Biochemist: The target is a DUF7196 domain-containing protein.

Target sequence: MAGRRPCNCGGRSKQVVIGGELLGYYVDLPDGSRVPAVNIESPDDGEAPFMNALQARVVVTNNGGGTIRALKRPAPA

Starting minibinder: SSWRPAVAMVEDEDGVLRDRPIDPEIAERLAPYVDEDNPMVVNGYEHGAVNFRLGDLPWVIIFERPKGAAQ

Backbone model:
């Protein structure tokens, strides 16, 4: 099974979303850093986002603040 | 189902997740869809998430149950 993607390749499209495919979640900390250190413009080049939004909530709690954001695949130009 | 809703969040137009009150009727309908294969364990509770759409906005409800309650 070479070249398998994480999506369902067998017949159904799962991705018609506003702003692109949901990849996961991250936290914008008040100091301007991101956890995980995602790359918004090129997600494949950054750290993987959290798969469960609870992981992001734990980061906010542990740091005493922050903003949870969805990471989405950038829309085609 | 043994899953109980713990948190509900909506993603606003800027992509920011914001806490919202849990609608118990919606939570009851969604609990069967919790993905039991990858629970996150915090303070002796397993947690799972269900994503859905309501009012044209993406939502997530995080469910919890005591660790070992999968029986």
């Amino acid at each position: 099974m070479a070249g398998r993607r994480p999506c369902n390749c067998g017949g159904r499209s799962k991705q018609v979303v506003i702003g692109g495919e949901l990849l996961g979640y991250y936290v914008d900390l008040p100091d301007g850093s991101r956890v995980p250190a995602v790359n918004i413009e090129s997600p494949d080049d950054g750290e993987a986002p959290f798969m469960n939004a609870l992981q992001a909530r734990v980061v906010v709690t542990n740091n005493g603040g922050g903003t949870i954001r969805a990471l989405k695949r950038p829309a085609p130009a | 189902s043994s899953w109980r809703p713990a948190v509900a969040m909506v993603e606003d137009e800027d992509g920011v997740l914001r806490d919202r009150p849990i609608d118990p009727e919606i939570a009851e309908r969604l609990a069967p869809y919790v993905d039991e294969d990858n629970p996150m364990v915090v303070n002796g509770y397993e947690h799972g998430a269900v994503n859905f759409r309501l009012g044209d906005l993406p939502w997530v409800i995080i469910f919890e149950r005591p660790k070992g309650a999968a029986q």

Structural biologist: Every structure and binding outcome here is predicted, with nothing measured.

Biochemist: What happens with the binder swap E11R?

Structural biologist: E11, on the binder's first strand, forms a salt bridge with target K72. The mutant scores far below the starting design, and the model cannot place it reliably. Arginine probably turns an attraction into repulsion between positive charges.

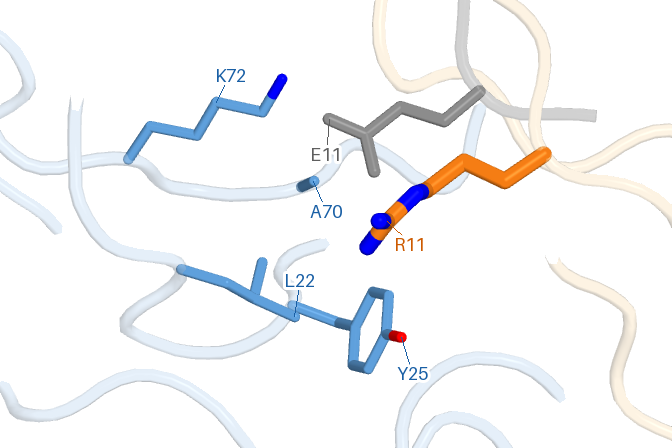
E11R near target Y25, A70 and K72, with the old side chain gray, the new one orange and target residues blue. Only one of the repeated predictions is pictured each time, with dashes for its possible hydrogen bonds; the text goes by what most predictions agree on, which may be fewer bonds.

Biochemist: And E11D, keeping the negative charge opposite target K72?

Structural biologist: It also comes out far behind, with no dependable binding geometry. Aspartate is one carbon shorter, so reach seems to matter alongside charge.

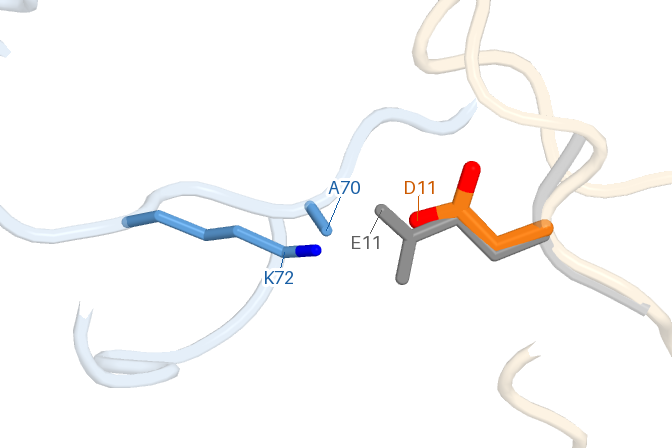
E11D overlaid on the earlier pose, with target A70 and K72.

Biochemist: What about N51T with I62R?

Structural biologist: N51, on the fourth strand, hydrogen-bonds to target Y25, while I62, on the fifth, rests against target A53 and L54. The pair is predicted to destabilize the complex greatly, leaving its arrangement uncertain. A charge on that nonpolar patch may be costly, but either swap could be responsible.

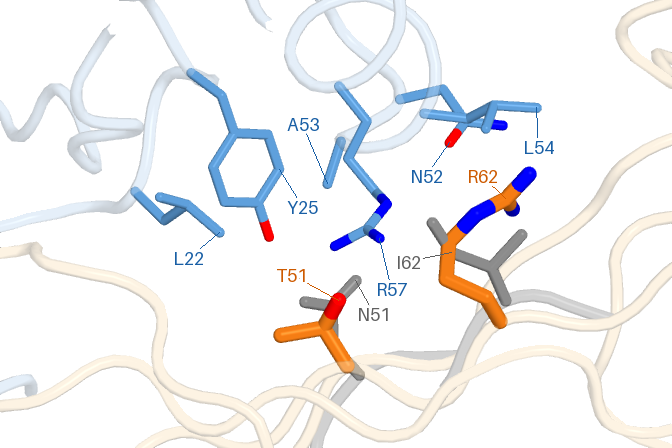
I62R and N51T overlaid on the earlier pose, near target Y25, A53 and L54.

Biochemist: How do E11Y and D19S fare together?

Structural biologist: E11 pairs with target K72, and second-strand D19 with target R57. By the model, this mutant is far less likely to bind. No convincing complex emerges, plausibly because neither replacement can form a salt bridge.

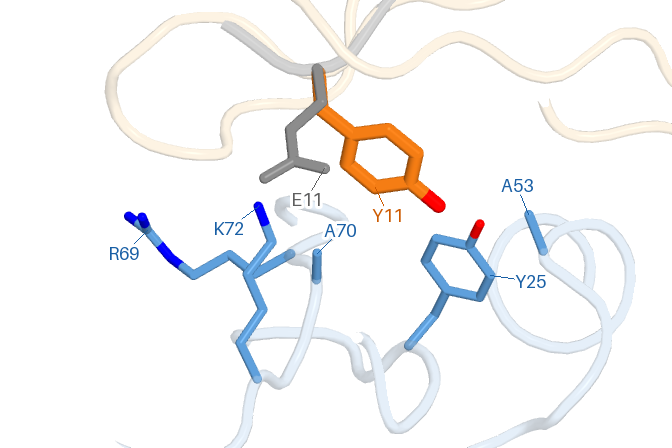
E11Y overlaid on the earlier pose, near target R69, A70 and K72.

Biochemist: What does A49S do?

Structural biologist: A49, on the fourth strand, only grazes target N52. The mutant scores above the start and becomes the current lead. Serine finds no consistent partner, so the contacts leave the gain unexplained.

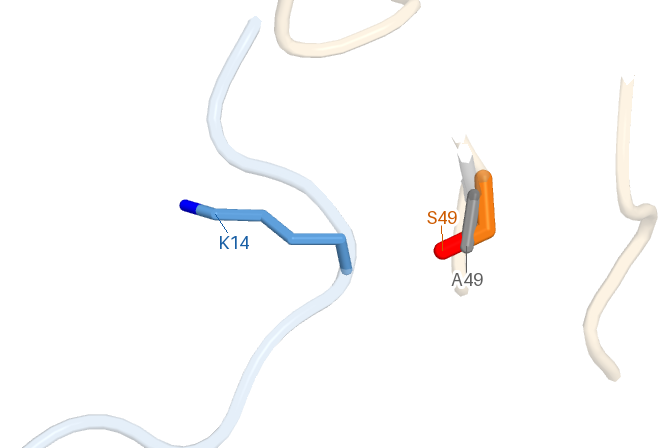
A49S near target K14, with the old binder overlaid on the new pose.

Biochemist: Suppose we add P24E and R53D?

Structural biologist: Neither P24, in the first helix, nor R53, on the fourth strand, steadily touches the target. The mutant comes out ahead, so both swaps join A49S in the current lead. The binder shifts: D53 and P58 meet target I18, while L17 leaves target A70. Added negative charge may suit this arginine-rich target, though neither swap is isolated.

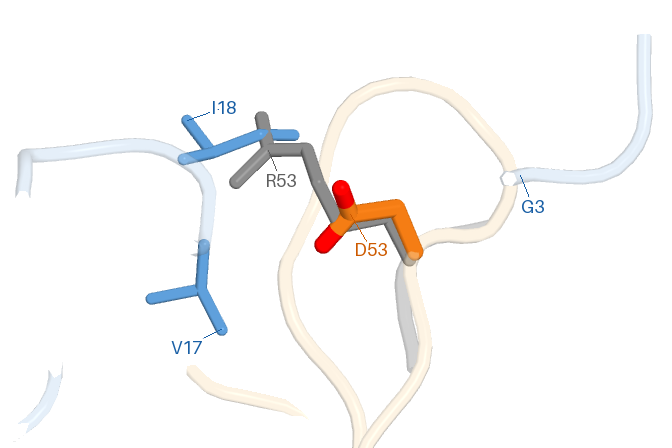
R53D near target V17 and I18, with the old binder overlaid on the new pose.

Biochemist: And D53Q, at the residue now against target I18?

Structural biologist: That is inferior by the score, so D53 stays. Glutamine merely brushes target V17 and I18, and contacts rearrange around target R69 and A70. Aspartate's charge or shorter length may fit better.

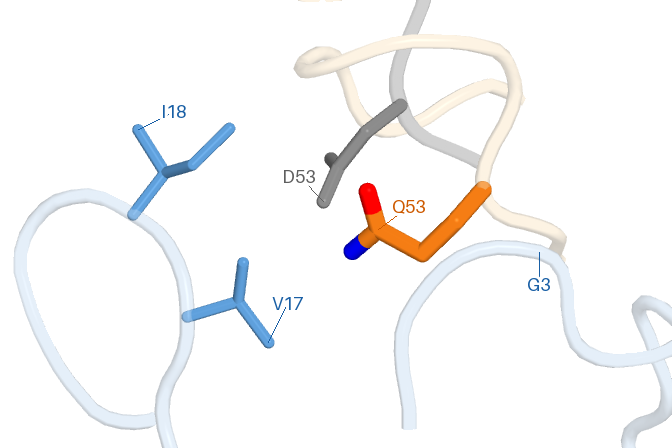
D53Q with target G3, V17 and I18.

Biochemist: What about V7Q plus N51L?

Structural biologist: First-strand V7 leans on target R57, and N51 hydrogen-bonds to target Y25. The mutant falls far behind in the prediction. In a shifted pose, Q7 keeps that contact and adds a hydrogen bond to R57, while L51 meets target L22. Losing asparagine's polar group may outweigh the new bond, although the effects cannot be separated.

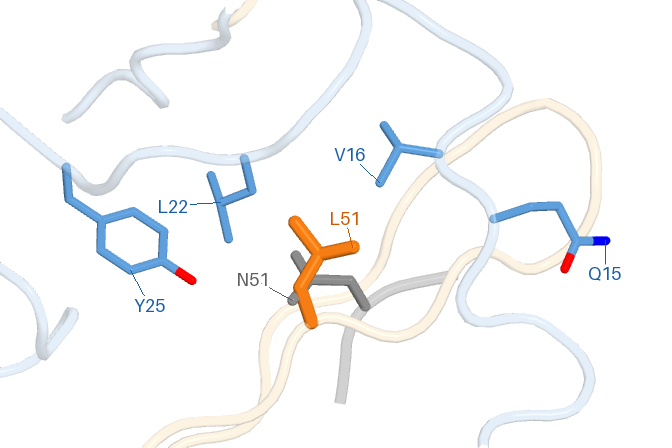
N51L with target Q15, L22 and Y25.

Biochemist: How does E25A compare?

Structural biologist: E25 sits in the first helix without a regular target partner. The mutant scores about level with the current lead and is not kept. Alanine has no partner either, which probably explains the indifference.

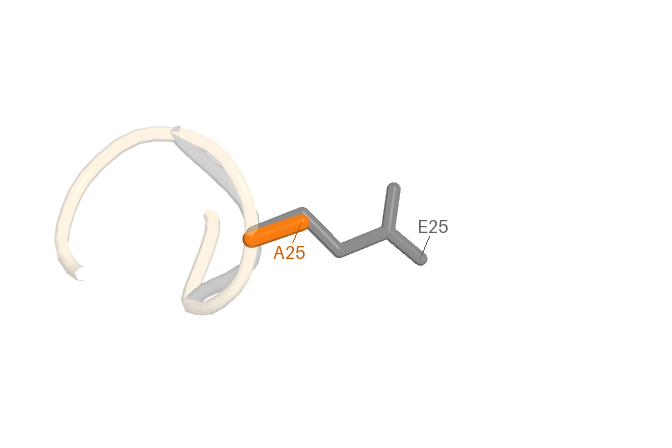
E25A with the old binder overlaid on the new pose and no target residue close enough to show.

Biochemist: And L17F with Y33E?

Structural biologist: Second-strand L17 nestles against target Y25, I68 and R69, with a backbone hydrogen bond to I68. Y33, in the helix, skims target N8. The mutant scores below the current lead. F17 keeps those contacts and adds target A70, E33 grazes target R5 and C7, and D53 loses target I18. Either the bulkier ring or the lost tyrosine could be the cost.

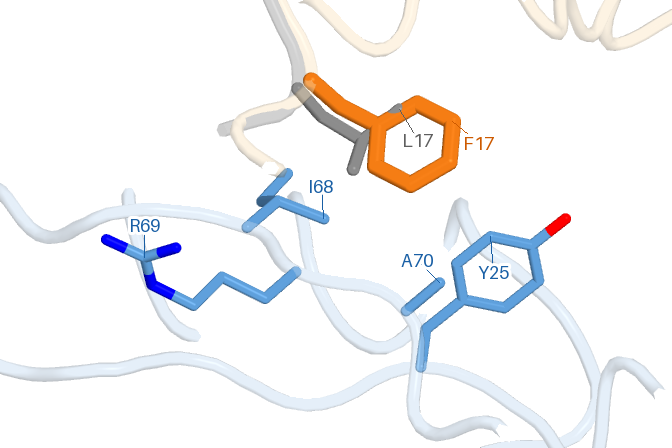
L17F with target Y25, I68, R69 and A70.

Biochemist: What do V7W and E11W give?

Structural biologist: V7 touches target R57, and E11 bridges to target K72. The swaps are predicted to destabilize the complex severely, and no trustworthy placement remains. Losing the salt bridge could suffice, with tryptophan's bulk perhaps adding strain.

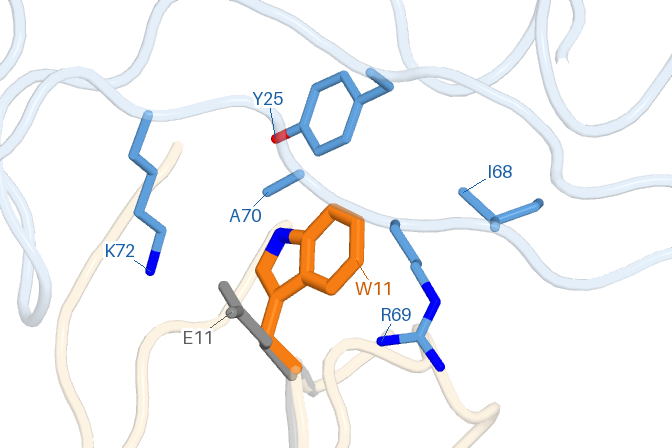
E11W overlaid on the earlier pose, near target Y25, A70 and K72.

Biochemist: How about L17A with V42A?

Structural biologist: L17 lies against target Y25, I68 and R69, whereas third-strand V42 hardly reaches target L54. This mutant is far inferior by the score and cannot be positioned with confidence. I suspect lost hydrophobic packing at 17, though V42 might support the binder's fold.

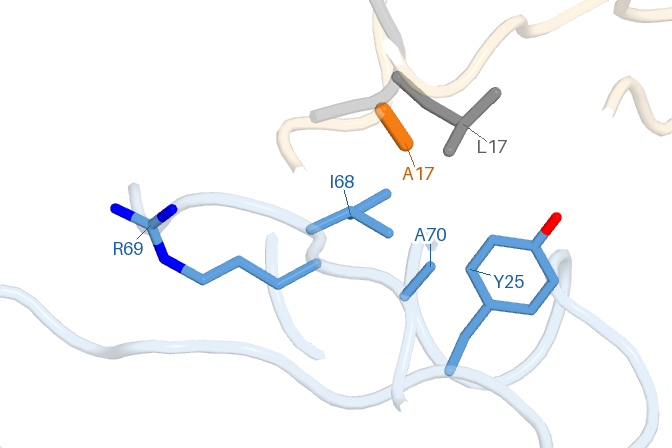
L17A with target Y25, I68 and R69.

Biochemist: And A31L?

Structural biologist: A31, in the first helix, has no lasting target contact. The prediction is essentially unchanged, so alanine stays. Leucine also makes no steady contact, although elsewhere binder L17 gains target A70 and binder P58 gains target V17.

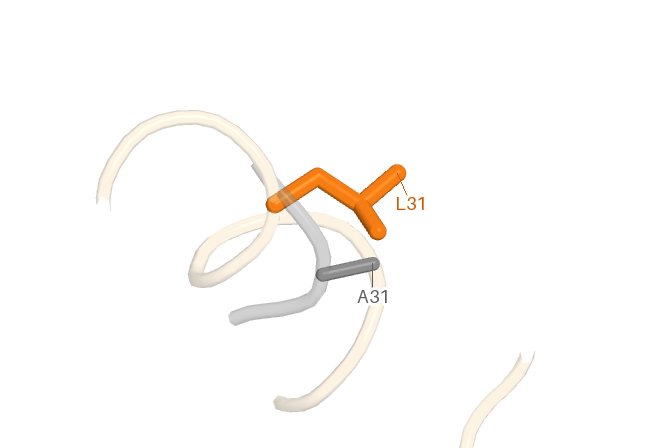
A31L, with no target residue close enough to show.

Biochemist: What happens with L17V and V50I?

Structural biologist: L17 contacts target Y25, I68 and R69, while fourth-strand V50 has no steady partner. The mutant scores far below the current lead. Yet V17 keeps the same partners and backbone bond, and I50 gains none. The contacts don't explain it; subtler packing or folding changes might.

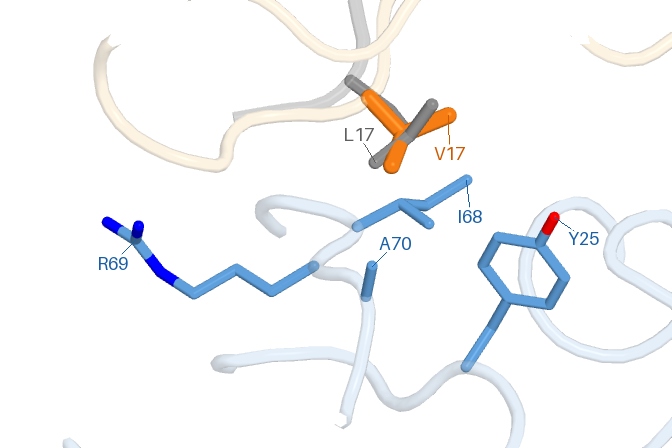
L17V with target Y25, I68 and R69.

Biochemist: What about D19S alongside S49E?

Structural biologist: D19 has its salt bridge to target R57, and S49 just brushes target N8. The result is roughly a tie, and the current lead stands. The binder shifts and S19 disengages, while E49 touches target N52 and A53 and hydrogen-bonds to the backbone of A53 and L54. Glutamate suits such a helix start, possibly offsetting the lost bridge.

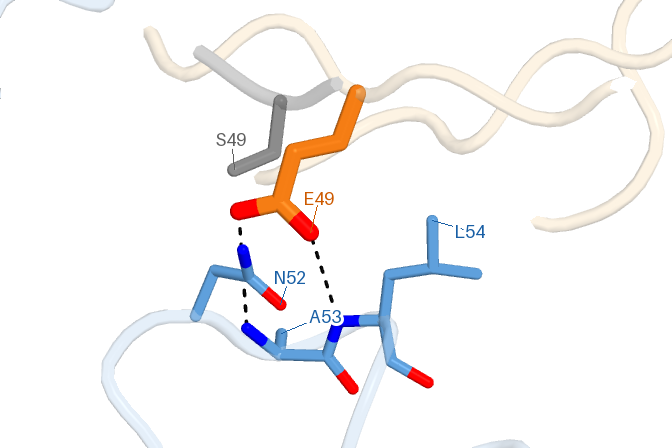
S49E with target N52, A53 and L54.

Biochemist: And M9V with D56G?

Structural biologist: First-strand M9 rests on target R57, and loop residue D56 grazes target I18. Binding is much less likely by the model, with no reliable arrangement. Valine's shorter reach or a floppier loop could be responsible.

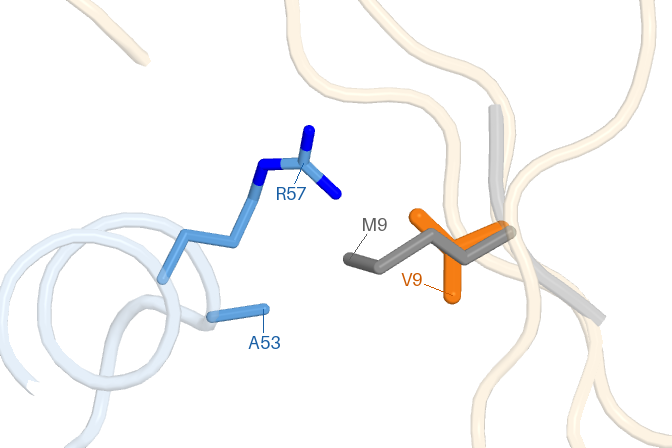
M9V overlaid on the earlier pose, with target A53 and R57.

Biochemist: How do E11K and V50G compare?

Structural biologist: E11 pairs with target K72, while V50 lacks a consistent target contact. The mutant comes out far behind, its placement unresolved. Lysine probably repels K72, and glycine may also weaken the binder's strand.

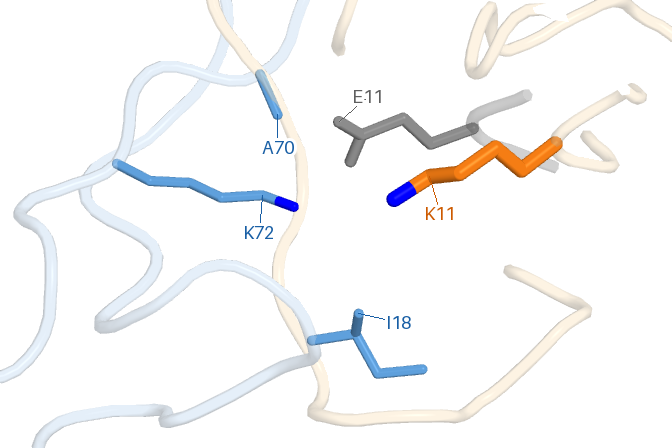
E11K overlaid on the earlier pose, with target I18, A70 and K72.

Biochemist: What about H47L with I61M?

Structural biologist: Fourth-strand H47 sits against target L54, and fifth-strand I61 has no steady partner. The pair is predicted to stabilize the complex and joins the current lead. L47 still meets target L54, while M61 remains unengaged. The pose shifts: binder G15 gains a backbone bond to target A70 and binder Y33 meets target N8 and G10, while losses include binder M9's contact with target R57. Leucine may match the nonpolar L54 better, but neither swap alone can take the credit.

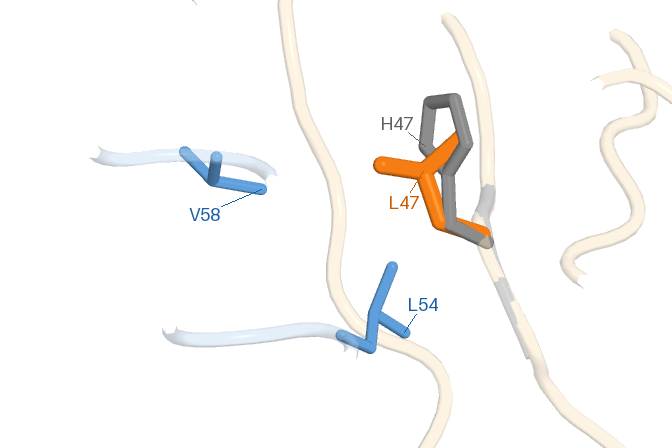
H47L near target L54 and V58, with the old binder overlaid on the new pose.

Biochemist: Which design is best overall?

Structural biologist: The one carrying P24E, H47L, A49S, R53D and I61M. It scores far above the start, with a confidently predicted interface.

Its sequence: SSWRPAVAMVEDEDGVLRDRPIDEEIAERLAPYVDEDNPMVVNGYELGSVNFDLGDLPWVMIFERPKGAAQ

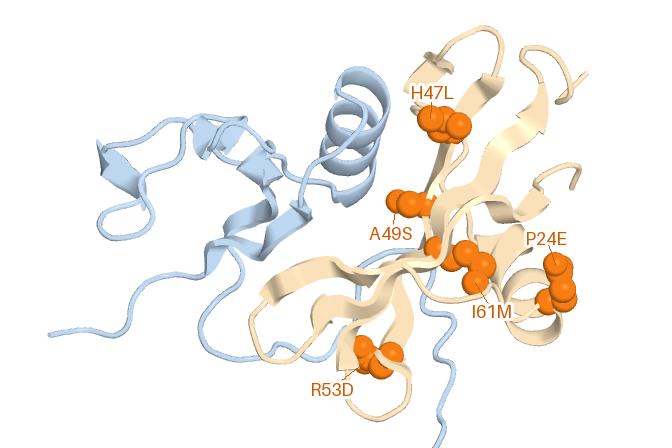
The final complex, with the target pale blue, the binder pale orange and side chains changed from the start as orange spheres.

Biochemist: So what does this target want from a binder?

Structural biologist: The predictions most clearly favor glutamate at binder position 11, with the charge and reach for target K72. They favor leucine at 17 against target Y25 and I68, on a strand whose backbone pairs with target I68 and A70. Asparagine at 51 and aspartate at 53 are preferred too, and in the final model they hydrogen-bond to target Q15 and V16 respectively.

Along the target helix bearing L54 and R57, the best design places nonpolar V7, M40, L47 and I62. Its D19 salt bridge to R57 appears replaceable when glutamate occupies 49.

The predictions argue against shortening E11 or reversing its charge. More tentatively, since these swaps come paired with others, they disfavor resizing L17, replacing N51 or putting a charge at 62.